# Minibinder swaps against ABC-three component system middle component 7

The target is ABC-three component system middle component 7 from Acinetobacter, or possibly one domain of it.

Target sequence: MITPNKTIPLKSSVIYKCIYILEKDFESIYLVDLYRDIISKFDGVDEFLYSIDVLFLLNLVDVDFELGKISRC

Starting binder: SKLFEKYKKIVDEIREALEDLKKSGKSLDKLILIASFLRNKAVFYAGVLEMDENIDELTDEEIKELEKEFNDIIEDAKEFLKELREIRKKANQ

Co-folded model of the target and the binder:
Amino acid sequence: MITPNKTIPLKSSVIYKCIYILEKDFESIYLVDLYRDIISKFDGVDEFLYSIDVLFLLNLVDVDFELGKISRC
Amino acid sequence: SKLFEKYKKIVDEIREALEDLKKSGKSLDKLILIASFLRNKAVFYAGVLEMDENIDELTDEEIKELEKEFNDIIEDAKEFLKELREIRKKANQ
């Protein structure tokens, strides 16, 4: 009997959830406002912030630390 | 106040995580990833504080103290990230 493989649903992965951020229509927005707008797509603040980090590392967004804003590259 | 203690707990947890990260012995790529996450978390919660619907429960001095604590974490994480990125850049030469 083979052991069932545990699969993570595609839509629950952090990489897929980056799409929820990228599909929002913004050039520059406060992180808090962005999260409030799409909170239902994430399991808490940490998952949202991990997704932001992935986008930052891919050079798709920048974060302004003084203003708490996120901008598209 | 209860609201002050809420934000102070958040500040303290992020600060502790950053200090623990610095001691952790993780790989350079993991250090950069987690430090970036902690910086972004401090930025995010500083914004949550500024937009908190109950912010009038805090005195101006309490707000300034919390903002300074978040900013101290942000700057510490930024300096740590700068050092880590210099090390990575040097390793790639």

All structures and binding outcomes here are computed predictions, and none comes from an assay.

## K6E and N40I

Binder K6, on helix 1, has no steady target contact, while N40, on helix 2, hydrogen bonds to target D53. With K6E and N40I, predicted binding improves over the starting design, making this mutant the baseline.

I40 packs against target I52, D53, F56 and F65, and E6 stays clear. Covering this largely hydrophobic patch probably outweighs the lost hydrogen bond, though neither swap is tested alone.

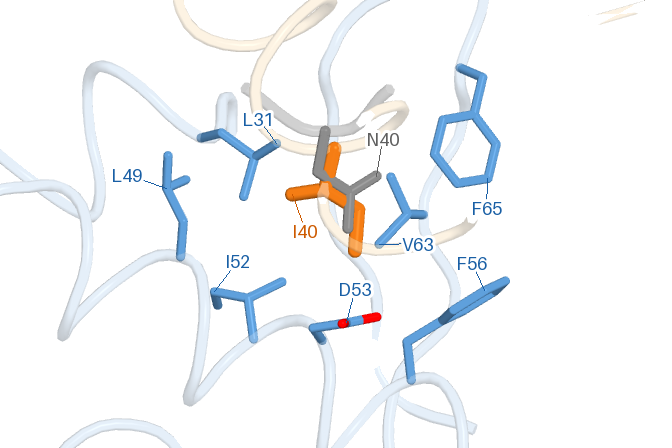
N40I near target I52, D53, F56 and F65, with the old side chain gray, the new one orange and target residues blue. Each close-up shows one of several predicted models, with close polar atoms joined by dashes; only those that persist from model to model count as bonds in the text.

## K30E and E75K

Binder K30, on helix 2, grazes target N5, and E75, on helix 3, has no lasting contact. Note on K30E with E75K: predicted binding goes down sharply, and both are dropped.

The mutant has no reliable docked position, so contacts cannot show which charge reversal is responsible.

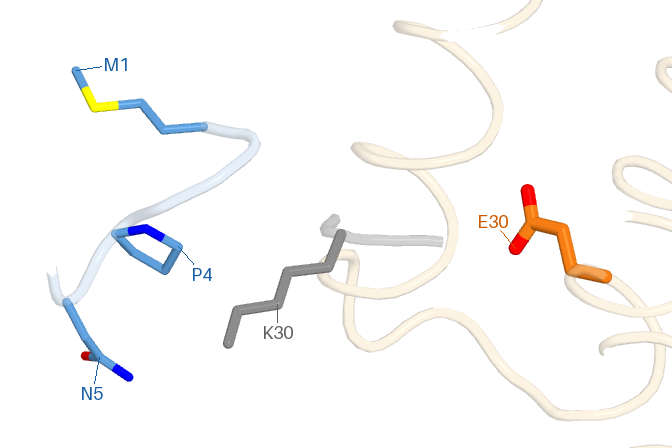
K30E near target M1, P4 and N5, with the mutant laid onto the baseline pose.

## M51R

In the baseline, M51 on binder helix 2 rests against target Y30. Here's what M51R does to this binder: it raises predicted affinity, and the swap is kept.

R51 holds no steady contact in this model. A charged side chain may suit this exposed edge better than methionine, but the contacts do not explain the gain.

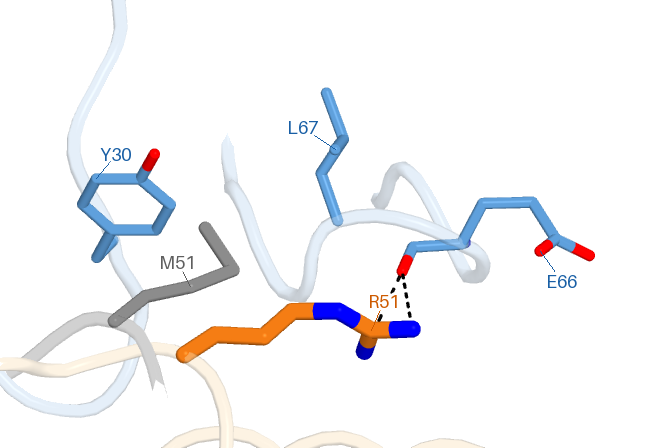
M51R near target Y30, E66 and L67.

## F37K

Binder F37, on helix 2, lies against target D46, L49, Y50 and D53, and also makes a backbone hydrogen bond with D53. For F37K, the prediction is weakened binding relative to the baseline, so F37 stays.

K37 only brushes target D53, and binder K41 loses its salt bridge to target D46. Despite the nearby acids, a broad ring seems to serve this surface better than a flexible positive charge.

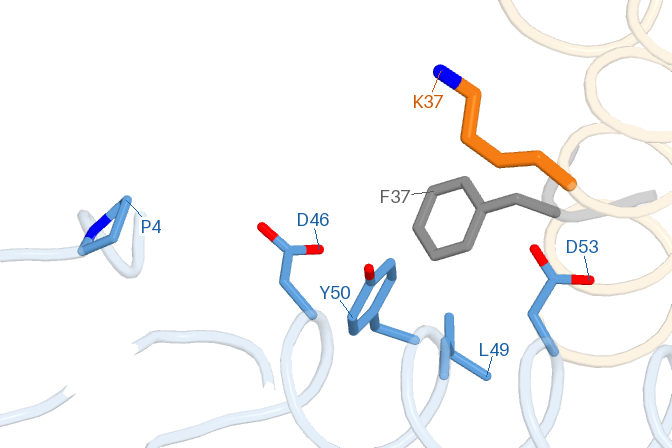
F37K near target D46, L49, Y50 and D53.

## R51K

Binder R51 has no persistent partner on the target. Note on R51K: predicted binding goes down, and arginine is retained.

K51 forms a salt bridge with target D33 but also sits near the like charge of target R36. Repulsion may offset the pairing, and positive charge alone is evidently not enough here.

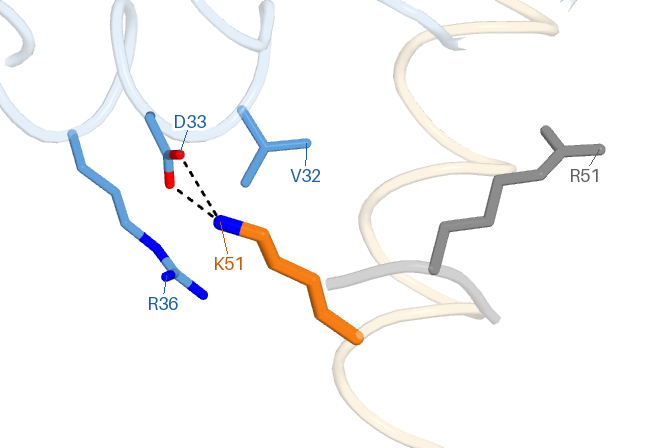
R51K near target V32, D33 and R36, with the old binder laid onto the new pose.

## F44R and Y45F

On binder helix 2, F44 nestles among target L31, V32, Y35, V45 and L49, while Y45 touches target V45. Here's what F44R with Y45F does: it greatly lowers predicted affinity, and neither is kept.

No dependable pose emerges. Forcing arginine into a hydrophobic pocket is the likelier cause, since Y45F only removes a hydroxyl, but the swaps are not separated.

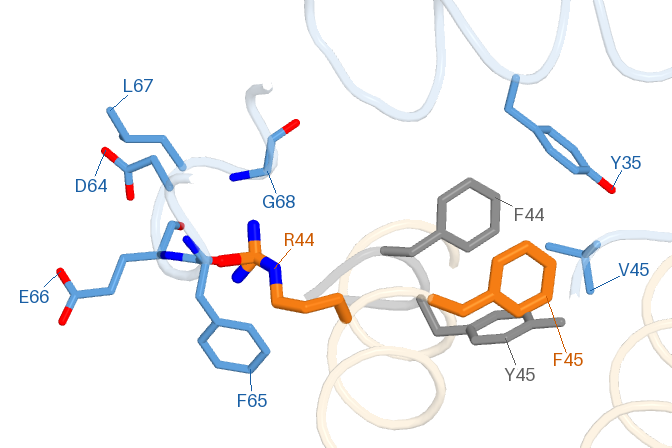
F44R and Y45F near target Y35, V45, F65 and E66.

## K8Q and I34V

Binder K8, on helix 1, forms a salt bridge with target E66, and I34, on helix 2, makes no regular contact. With K8Q and I34V, predicted binding is essentially unchanged, and the baseline stands.

Neither new residue engages the target steadily, which suggests the salt bridge contributes little.

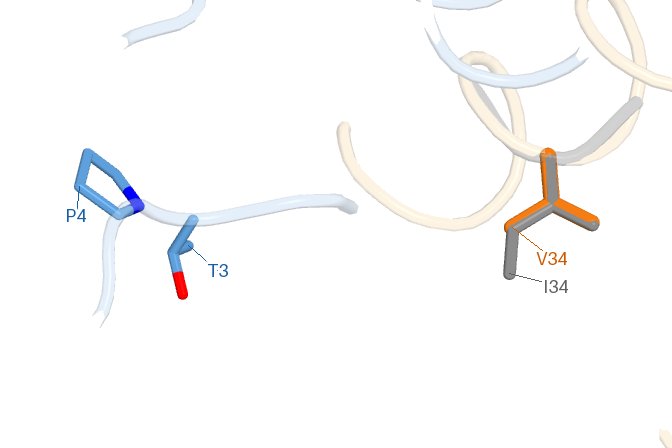
I34V near target T3 and P4.

## K26Y and A46K

Neither K26, in a binder loop, nor A46, on helix 2, has a stable target contact. Note on K26Y with A46K: predicted binding goes up substantially, and both join the baseline.

Y26 stays off the target and K46 just reaches target E66, while binder S36 gains contact with target L57. Attraction between K46 and E66 may help, but such light contact hardly explains so large a gain, and neither swap can be credited alone.

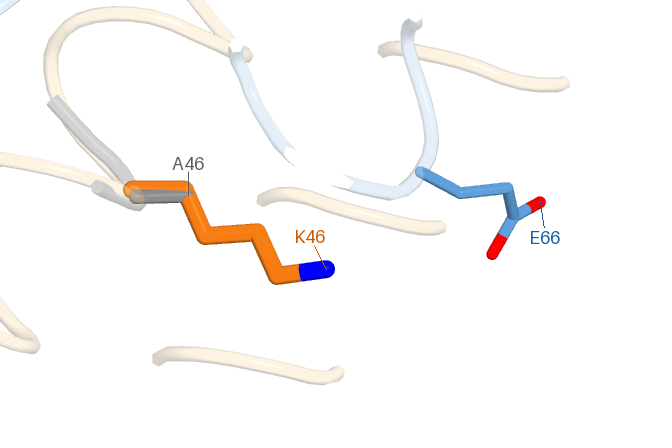
A46K near target E66.

## V43A

Binder V43, on helix 2, leans on target F65. Here's what V43A does: it lowers predicted affinity, so valine remains.

A43 still touches target F65, but binder Y45 loses contact with target V45. The smaller side chain probably fills the space beside the F65 ring less completely.

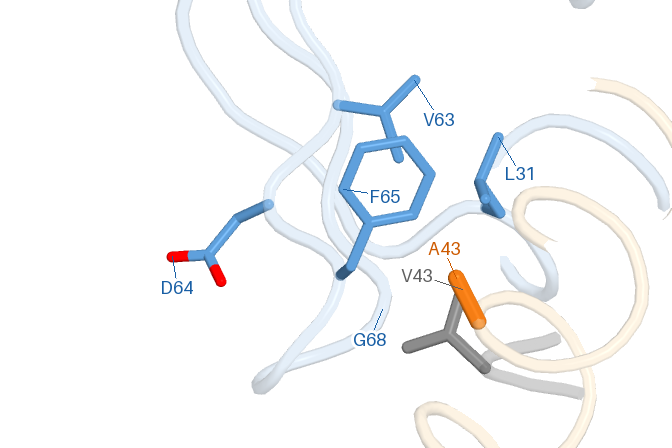
V43A near target L31, V63 and F65.

## R51M

In the current baseline, binder R51 lies along target Y30 and V32. For R51M, predicted binding is greatly weakened, and the swap is discarded.

M51 keeps the contact with target V32 but not Y30. This agrees with the earlier preference for arginine over methionine, although one lost contact is a thin explanation for the size of the drop.

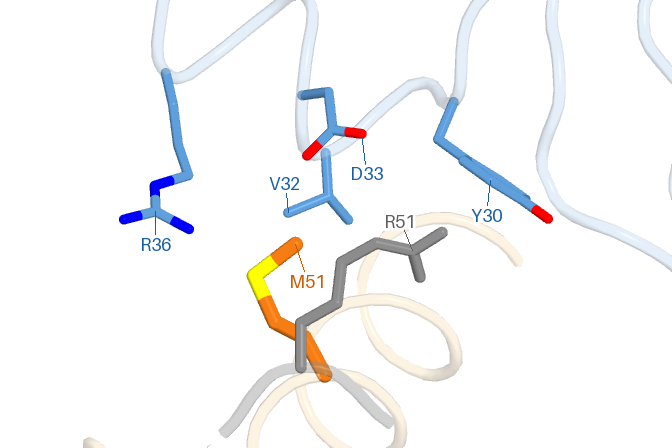
R51M near target Y30, V32, D33 and R36.

## K30E

Binder K30 now has no consistent target contact. Note on K30E by itself: predicted binding goes up strongly, and this mutant becomes the baseline.

E30 makes no steady contact either, so any benefit is presumably indirect, perhaps through charge balance or helix stability. The result casts suspicion on E75K in the earlier pair, though the baseline has changed since then.

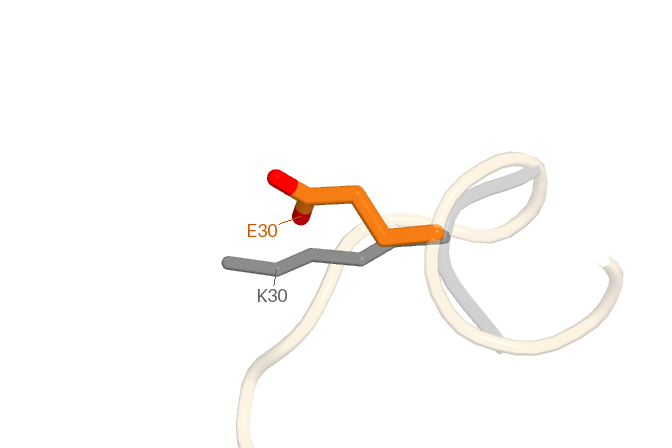
K30E, with no target residue close enough to be drawn.

## V48Y

Binder V48, on helix 2, skims target V32. Here's what V48Y does: it leaves predicted affinity about the same, and it is not adopted.

Y48 packs more fully against target V32. This edge appears to have room for a ring without rewarding the extra contact.

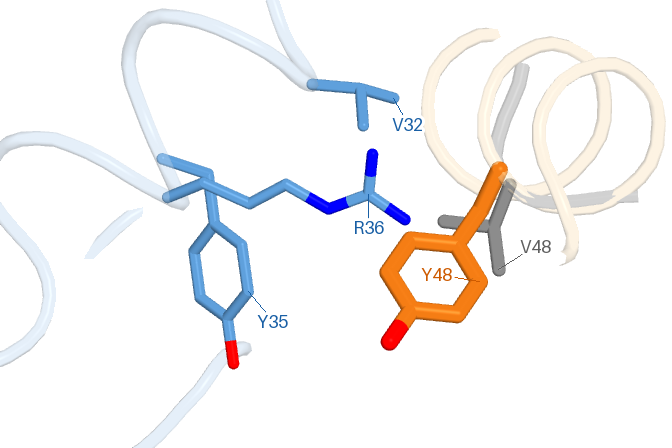
V48Y near target V32, Y35 and R36.

## L33N

Binder L33, on helix 2, sits against target Y50. With L33N, predicted binding is roughly unchanged relative to the baseline, which keeps its leucine.

N33 touches target L57 instead. Tolerance of a polar residue suggests that leucine's hydrophobic contact carries little weight.

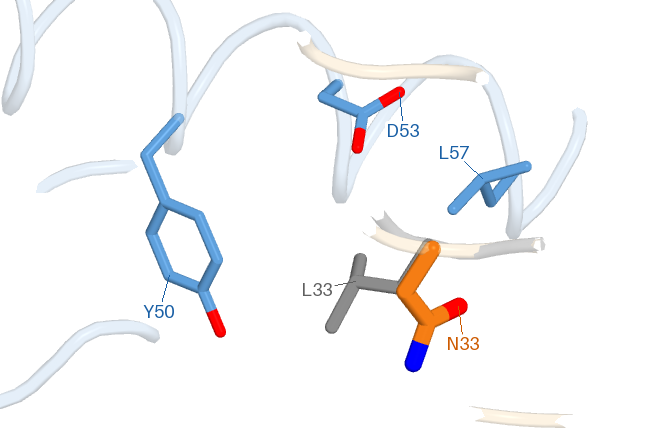
L33N near target Y50, D53 and L57.

## L33S

This mutant puts serine in place of the same binder leucine beside target Y50. Note on L33S: predicted binding stays about level, and the baseline is unchanged.

S33 makes only glancing contact with target I2, Y50, D53 and L57. As with asparagine, the position seems undemanding.

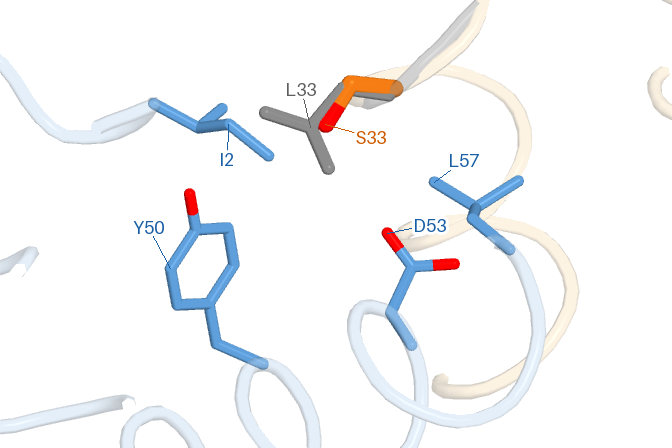
L33S near target I2, Y50, D53 and L57.

## G47M

Binder G47, on helix 2, makes faint contact with target V32. Here's what G47M does: it lowers predicted affinity steeply, so glycine stays.

M47 meets target L67 and the binder shifts. New contacts appear elsewhere, but binder F44 loses target F48 and binder I74 loses target F65. Glycine probably allows a close approach that a long side chain obstructs.

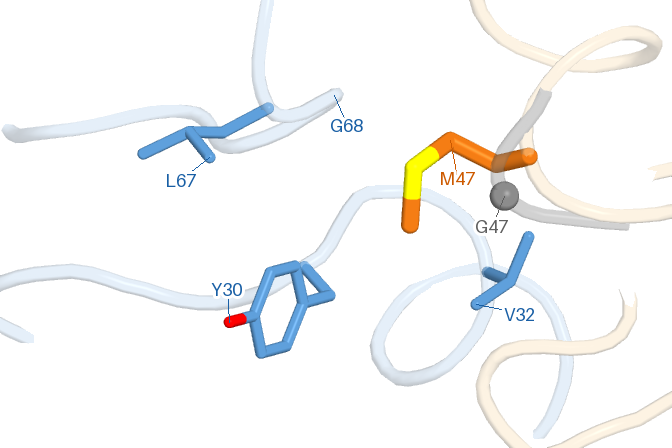
G47M near target Y30, V32, L67 and G68.

## I40Y

Binder I40 fits against target I52, D53, F56 and F65. For I40Y, predicted binding is much weaker than the baseline's, and isoleucine is retained.

Y40 keeps those partners and adds target V63, but binder S36, F37 and I74 each lose a contact. The larger ring, with its polar hydroxyl, likely fits poorly and disturbs the surrounding packing.

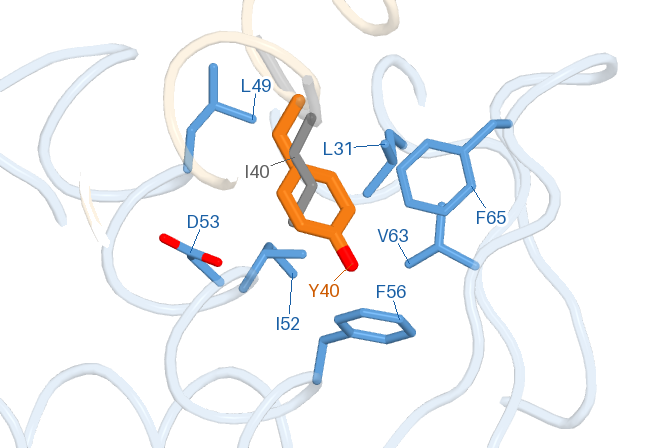
I40Y near target I52, D53, F56, V63 and F65.

## F37L and K46H

Binder F37 spans target D46, L49, Y50 and D53, while binder K46 lightly touches target E66. Note on F37L with K46H: predicted binding goes down heavily, and both are dropped.

The pose moves, L37 packs only against target D53, and H46 has no steady contact. Losing the ring is a plausible cause, as with F37K, but losing lysine's charge could also contribute.

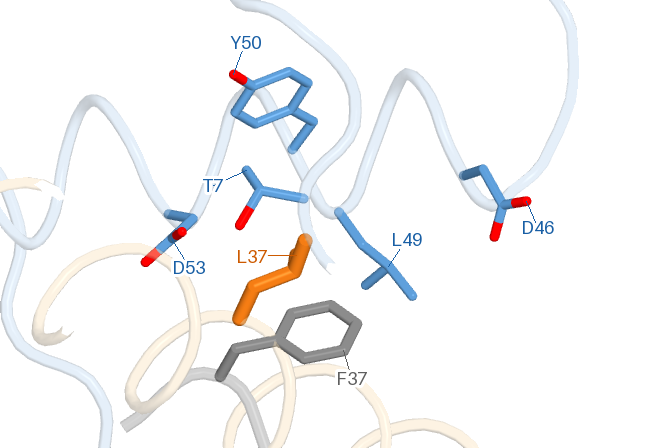
F37L near target D46, L49, Y50 and D53.

## R51M with E30 in place

Binder R51 still rests on target Y30 and V32, in a baseline that now carries E30. Here's what R51M does in this setting: it lowers predicted affinity by a wide margin, and R51 stays.

M51 merely grazes target F65 in a shifted pose, and binder F37 and F44 each lose a contact. Arginine may help seat this end of the helix better than methionine does.

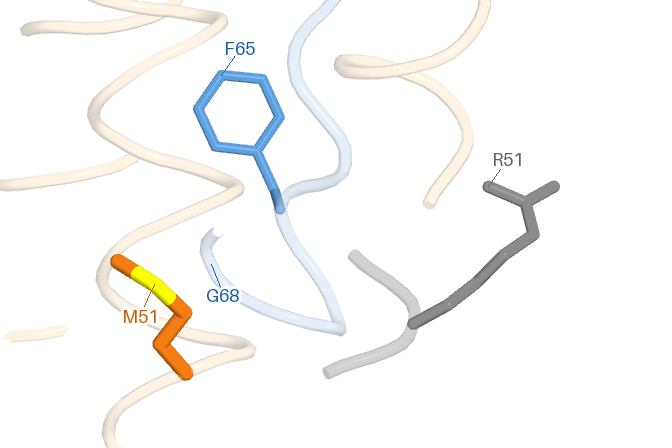
R51M near target F65 and G68, with the old binder laid onto the new pose.

## S36T and R51N

Binder S36, on helix 2, hydrogen bonds to target D53 and touches L57, while binder R51 contacts target Y30 and V32. With S36T and R51N, predicted binding is about unchanged, and the baseline holds.

T36 packs against target D53, F56 and L57 without the hydrogen bond, and N51 has no steady contact. Either both swaps are tolerated or one offsets the other, so arginine may not be the only option at 51.

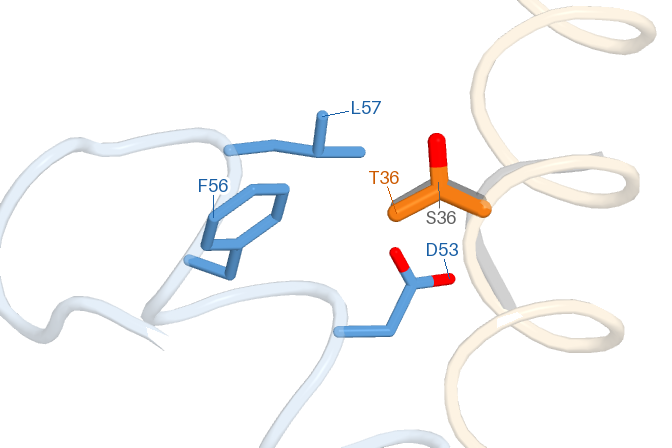
S36T near target D53, F56 and L57.

## What this target wants from a binder

The best design carries K6E, K26Y, K30E, N40I, A46K and M51R. It is predicted to bind far better than the starting design, with a confidently modelled interface.

Final binder: SKLFEEYKKIVDEIREALEDLKKSGYSLDELILIASFLRIKAVFYKGVLERDENIDELTDEEIKELEKEFNDIIEDAKEFLKELREIRKKANQ

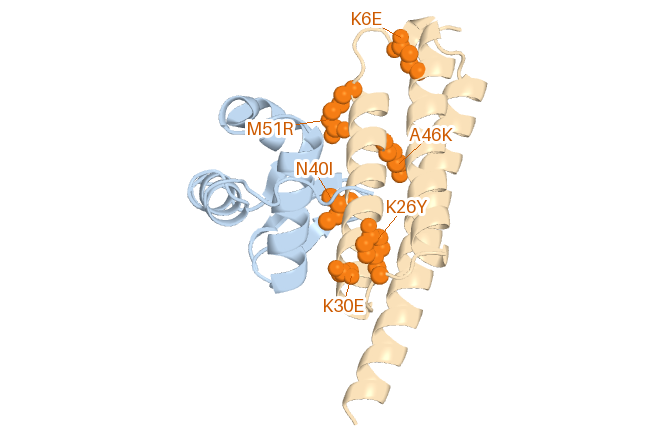
The whole final complex, with the target pale blue, the binder pale orange and side chains that differ from the start as orange spheres.

The predictions favor a closely fitted hydrophobic face on binder helix 2. Its core is an aromatic F37 across target L49 and Y50, a compact branched I40 against target I52, F56 and F65, and F44 in the pocket around target L31, Y35 and F48. Valine is preferred to alanine at 43, beside target F65, and glycine to methionine at 47.

Around that core, the model pairs binder S36 with target D53 and binder K41 with target D46, though neither is tested alone. Arginine at 51 is favored over methionine or lysine, while asparagine is tolerated alongside T36. Glutamate at 30 and the Y26 and K46 pair improve predicted binding with little direct contact. Positions 33 and 48 accept the alternatives tried.

The predictions argue against extra bulk at 40 or 47, losing the ring at 37 and, less certainly, putting a charge at 44 or a lysine at 75. An added contact or salt bridge does not by itself improve predicted binding.